The target is a protein annotated as polyketide cyclase / dehydrase and lipid transport.

Target sequence: MTTIRFDLRSTLGAPQLMAVLTDFGPARAELWPTIDADHLEVHARGDHWAEVTEGTASAWERARYEWDDDAYRVTVSTLDSKVFGPGGGWVFQLTPEGDATRVDVELTREPTALKARVLALLLPLVAPRSLRKAFSVPFQAVPSGEARAPQD

Starting binder sequence: LSEFEIEIVILILIAHASGNDVAVNFLLEAFMADDVKNPEDLIKHREKFMPKYERIEKLREELSGRHHHN

All structures and effects on binding described here are computed, and none has been measured in an experiment.

Val22Thr/Ile56Trp improves predicted binding over the starting design. In the binder's third helix, Ile56 touches only target Pro33, whereas tryptophan also reaches Lys133, Ala134 and Val137 and hydrogen-bonds to the backbone of target Leu31. Binder position 22, in the second helix, has no consistent contact before or after. The broad indole ring and its NH donor plausibly explain the gain, though this variant does not separate the substitutions. Both are carried forward.

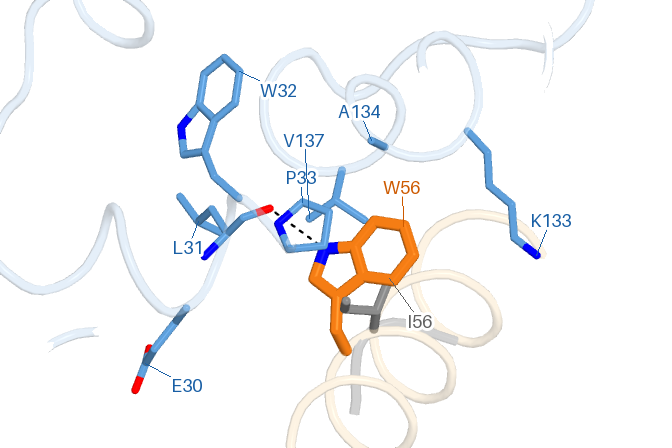
Ile56Trp, with the old side chain in gray, the new one in orange and target residues, including Leu31, Pro33, Lys133 and Val137, in blue. Dashes in these pictures mark polar contacts in a single prediction; the description keeps to bonds found in a majority of the models.

Asp21Val is predicted to stabilize the complex further and is kept. Valine in the second helix gives up a salt bridge to target Arg129 but still lies against Arg129 and Lys133, and adds Ser130. Binder Thr22 and Tyr53 gain hydrogen bonds to target Lys133, and binder Val24 meets target Val126, although binder His16 loses one hydrogen bond to Arg129. A compact nonpolar group may suit the aliphatic stems of these basic residues better than a carboxylate does.

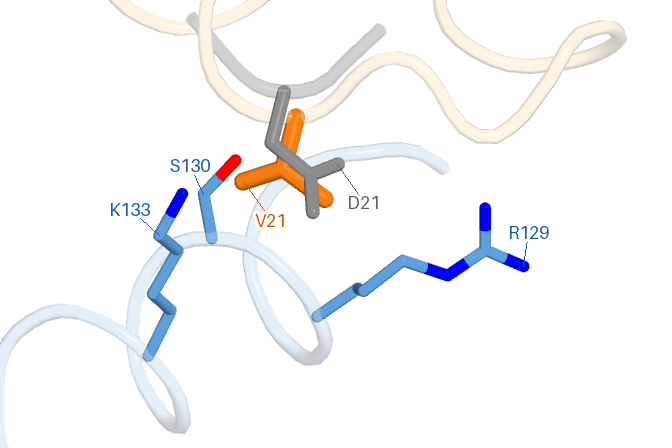
Asp21Val beside target Arg129, Ser130 and Lys133.

His16Trp/Trp56Glu is far less likely to bind than the best design so far, by the model. In the first helix, Trp16 keeps the histidine's contacts and adds a hydrogen bond to the backbone of target Leu125. Glu56, however, retains only target Pro33 among the tryptophan's partners. Putting a charge on that largely nonpolar patch is the likelier cause, but neither substitution is isolated, and both are dropped.

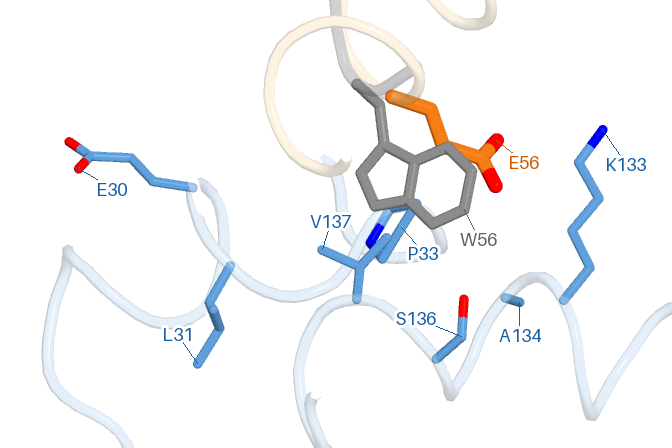
Trp56Glu with target Leu31, Pro33, Lys133, Ala134 and Val137.

Asn25Leu reduces predicted binding and is set aside. The asparagine, in the second helix, hydrogen-bonds to target Ser130, while leucine can only rest against it. A new contact between binder Ile12 and target Val126 apparently does not make up for leaving the serine without this polar partner.

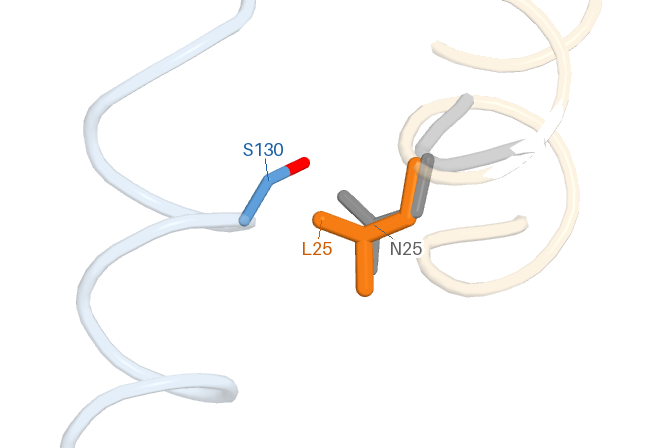
Asn25Leu next to target Ser130.

With Arg66Asp, predicted binding is essentially unchanged, and the substitution is not adopted. Neither side chain makes a lasting target contact from the binder's C-terminal tail, which fits the indifference to a charge reversal.

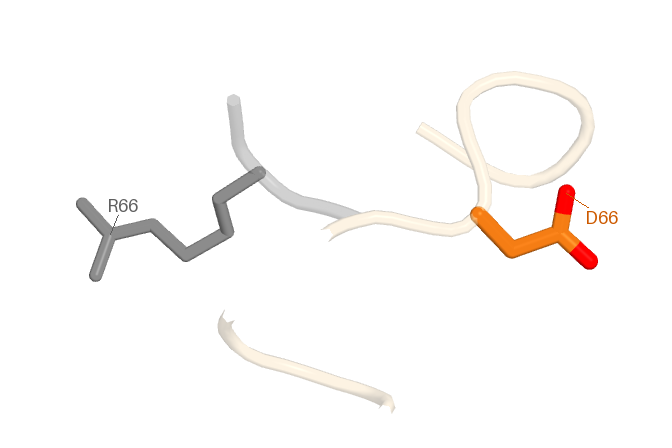
Arg66Asp, with the old binder laid onto the new pose and no target residue near enough to draw.

Ser64Thr also leaves predicted binding about the same, so the best design so far stands. The added methyl group sits at the end of the third helix, where neither residue steadily engages the target.

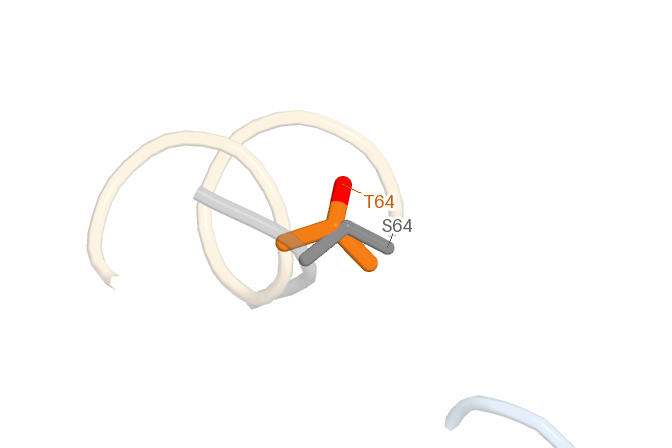
Ser64Thr, with no target residue close enough to show.

His16Met/Glu29His is predicted to destabilize the complex greatly and is discarded. Methionine keeps target Val126 but loses the histidine's packing on Leu125 and its backbone hydrogen bond with Arg129. In the second helix, His29 preserves the glutamate's hydrogen bond and packing with target Thr56. Elsewhere, binder Leu13 and Val21 lose target Leu122 and Ser130, respectively. The contacts suggest a loosened first helix, although removing the charge at position 29 may contribute.

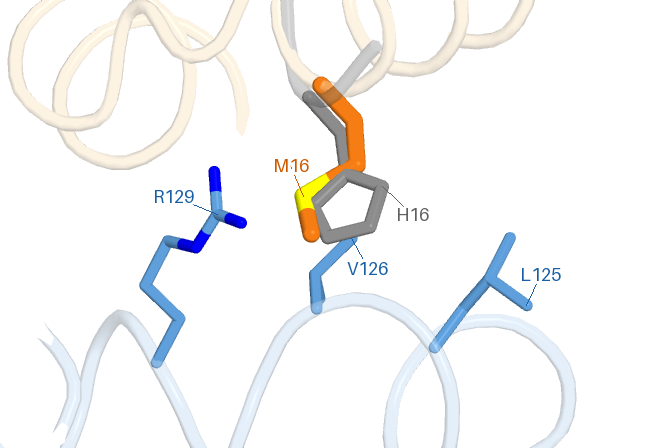
His16Met alongside target Leu125, Val126 and Arg129.

Lys52Arg/Arg66Met makes binding less likely, by the model, and is not kept. Arg52, in the third helix, maintains the salt bridge to target Asp36, but hydrogen-bonds to the target backbone at Pro33 instead of Ala29 and Ile35. Binder Val21, Thr22 and Glu29 each lose a contact as well. Since position 66 stays out of the interface, the bulkier guanidinium group may fit this target loop less well than lysine's amine.

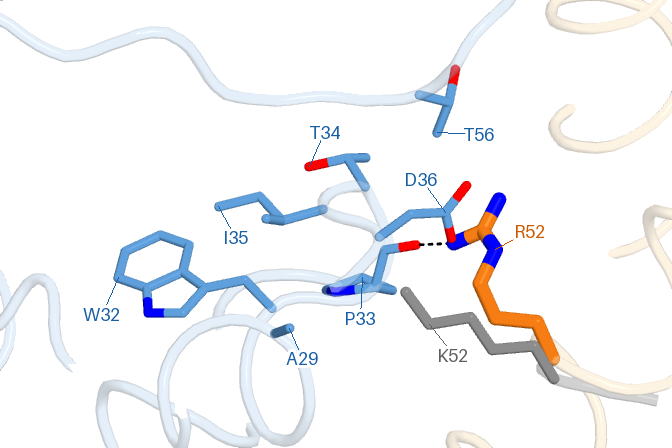
Lys52Arg among target residues including Ala29, Pro33, Ile35 and Asp36.

Ala33Leu/His67Gly sharply reduces predicted binding, and both substitutions are dropped. Binder Ala33, in the loop after the second helix, only grazes target Ser58 and Lys115, and His67 in the tail has no regular partner. The variant cannot be placed reliably on the target, so contacts do not explain the result.

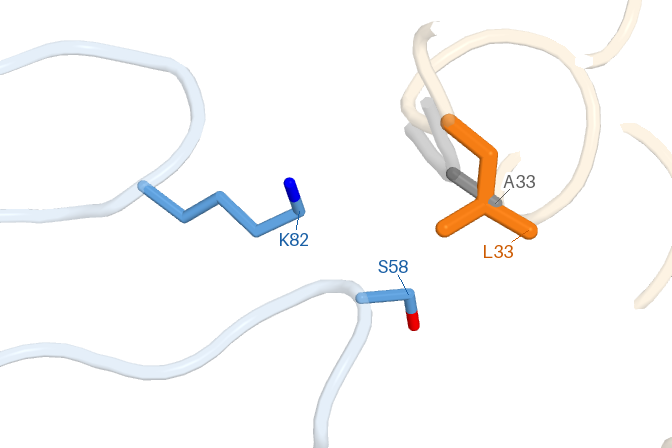
Ala33Leu near target Ser58 and Lys82.

Ser64Thr/Arg66Asp improves predicted binding and becomes the best design so far. Thr64 now brushes target Ser136 and Ala141, while Asp66 still has no settled contact. Neither substitution helped alone in the same background, and such marginal contacts offer little explanation for why the pair does.

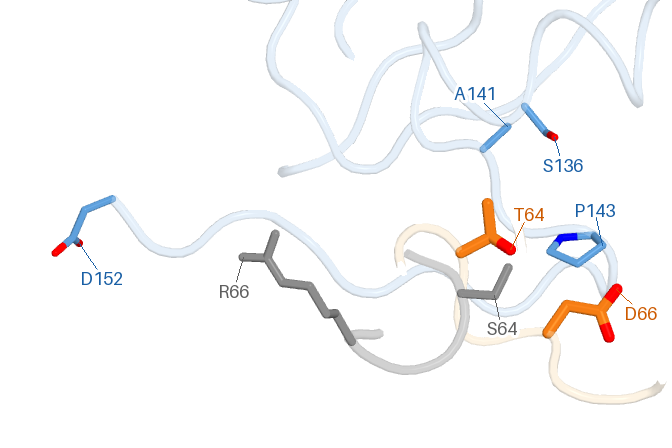
Ser64Thr/Arg66Asp with target Ser136, Ala141, Pro143 and Asp152.

Trp56Ile, a return to the starting residue, is predicted to destabilize the complex strongly. Isoleucine holds on to target Pro33 but loses Lys133, Ala134, Val137 and the hydrogen bond to Leu31. Binder His16 also loses its backbone hydrogen bond with target Arg129, and gains elsewhere do not compensate. This single substitution isolates the value of Trp56, which stays. Its ring appears to bridge the target's Pro33 loop and Lys133 helix, a span that neither isoleucine nor glutamate covers.

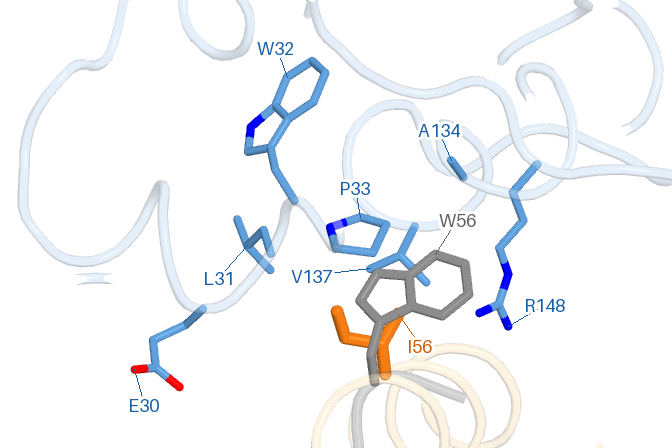
Trp56Ile with target Leu31, Pro33, Ala134 and Val137.

Predicted binding is about unchanged by Glu7Leu/Tyr53Trp, and the pair is not taken up. Position 7, in the first helix, lies outside the interface with either residue. In the third helix, Tyr53's hydrogen bond to target Lys133 gives way to tryptophan packing against target Pro33, possibly an even trade.

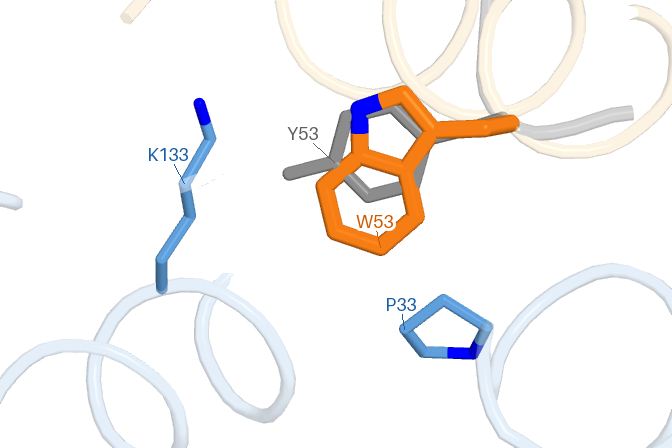
Tyr53Trp beside target Pro33 and Lys133.

Leu59Glu/Arg60Lys is much less likely to bind, by the model, and is rejected. Both original third-helix residues lie against target Val137, and Arg60 also contacts target Lys133 despite their like charges. Neither replacement keeps a steady contact. Binder Trp56 loses its hydrogen bond to target Leu31, and binder Glu57 its salt bridge to Lys133. Covering Val137 probably helps seat this helix, though the share of each substitution is unknown.

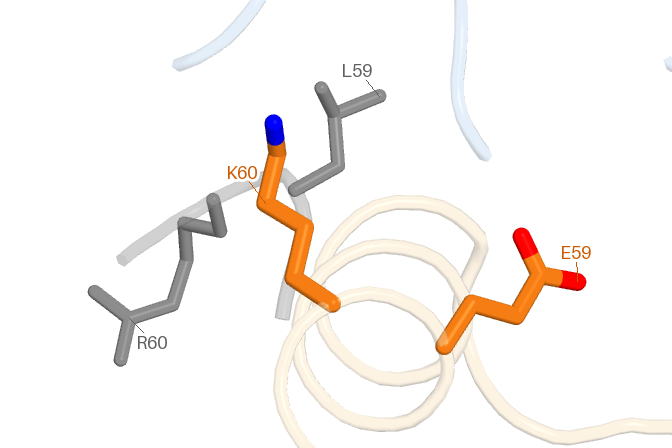
Leu59Glu/Arg60Lys, with the old binder superimposed on the new pose and no target residue within drawing range.

His16Tyr/Val21Asp reduces predicted binding, leaving the best design so far in place. Tyr16 retains the histidine's contacts, adds packing on target Arg129 and hydrogen-bonds to the backbone of target Leu125. Asp21 regains the Arg129 salt bridge but loses target Ser130, and binder Val24 and Tyr53 lose their contacts. This largely mirrors Asp21Val, which points toward the aspartate without clearing the tyrosine.

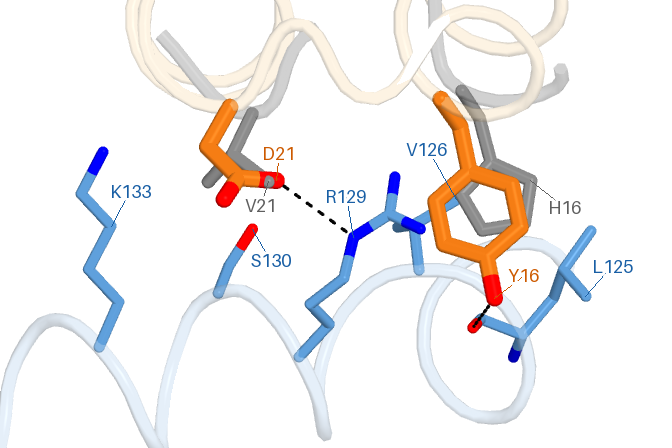
His16Tyr/Val21Asp with target Leu125, Val126, Arg129, Ser130 and Lys133.

Phe31Trp is predicted to destabilize the complex, so phenylalanine remains. Near the end of the second helix, both rings lie against target Lys115 and Leu119, and the backbone hydrogen bond with Lys115 persists. Tryptophan adds target Val118, and binder Met32 gains target Ser58, but binder Leu1 loses Lys115. The larger ring may disturb its neighbors, though the contacts give no clear reason.

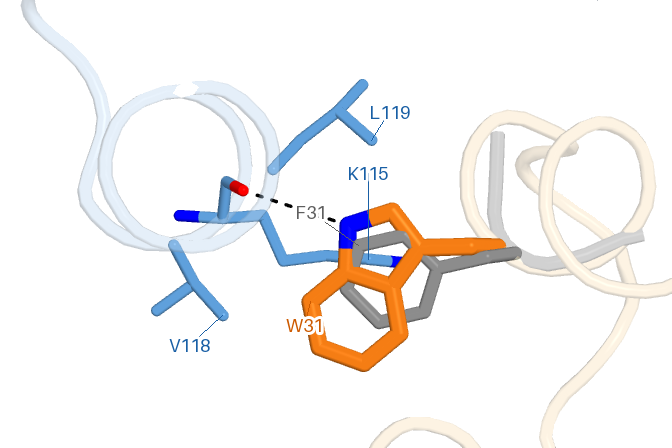
Phe31Trp against target Lys115, Val118 and Leu119.

With His16Leu/Asn25Phe, predicted binding is reduced, and neither substitution is retained. Leu16 still touches target Leu125 and Val126 but lacks the backbone hydrogen bond with Arg129. Phe25 exchanges the hydrogen bond to target Ser130 for packing on Ser130 and Ala134. As with Asn25Leu, nonpolar contact seems a poor replacement for hydrogen bonding here, although either position could be responsible.

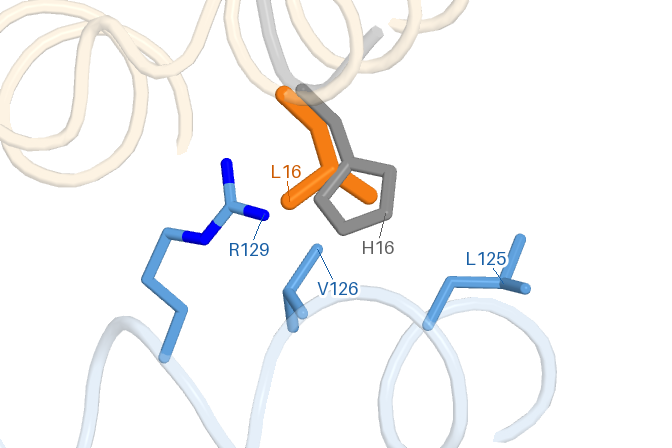
His16Leu next to target Leu125, Val126 and Arg129.

The best design overall carries Asp21Val/Val22Thr/Ile56Trp/Ser64Thr/Arg66Asp. By the model it is far more likely to bind than the starting design, and its interface is predicted with confidence.

Final binder sequence: LSEFEIEIVILILIAHASGNVTAVNFLLEAFMADDVKNPEDLIKHREKFMPKYERWEKLREELTGDHHHN

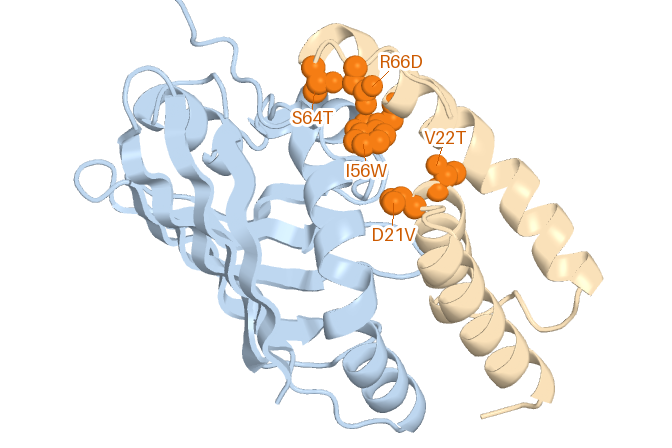
The whole final complex, with the target in pale blue, the binder in pale orange and side chains that differ from the start as orange spheres.

Against this target, the predictions most clearly favor tryptophan at binder position 56, where one ring spans target Pro33 to Val137 and donates a hydrogen bond to the Leu31 backbone. Single substitutions also support a compact nonpolar residue at 21 against target Arg129, Ser130 and Lys133, a hydrogen-bonding asparagine at 25 for Ser130, and phenylalanine over tryptophan at 31 against target Lys115 and Leu119.

Paired substitutions argue, less directly, for keeping binder His16 against target Leu125, Val126 and Arg129, binder Lys52 at target Asp36, and binder Leu59 and Arg60 over target Val137. Binder Thr22 offers target Lys133 a hydrogen bond, while binder Thr64 and Asp66 are favored only together, for unclear reasons. The predictions disfavor a smaller or charged residue at 56, aspartate at 21, uncovering Val137, and trading the hydrogen bonds at 16 and 25 for hydrophobic contact alone.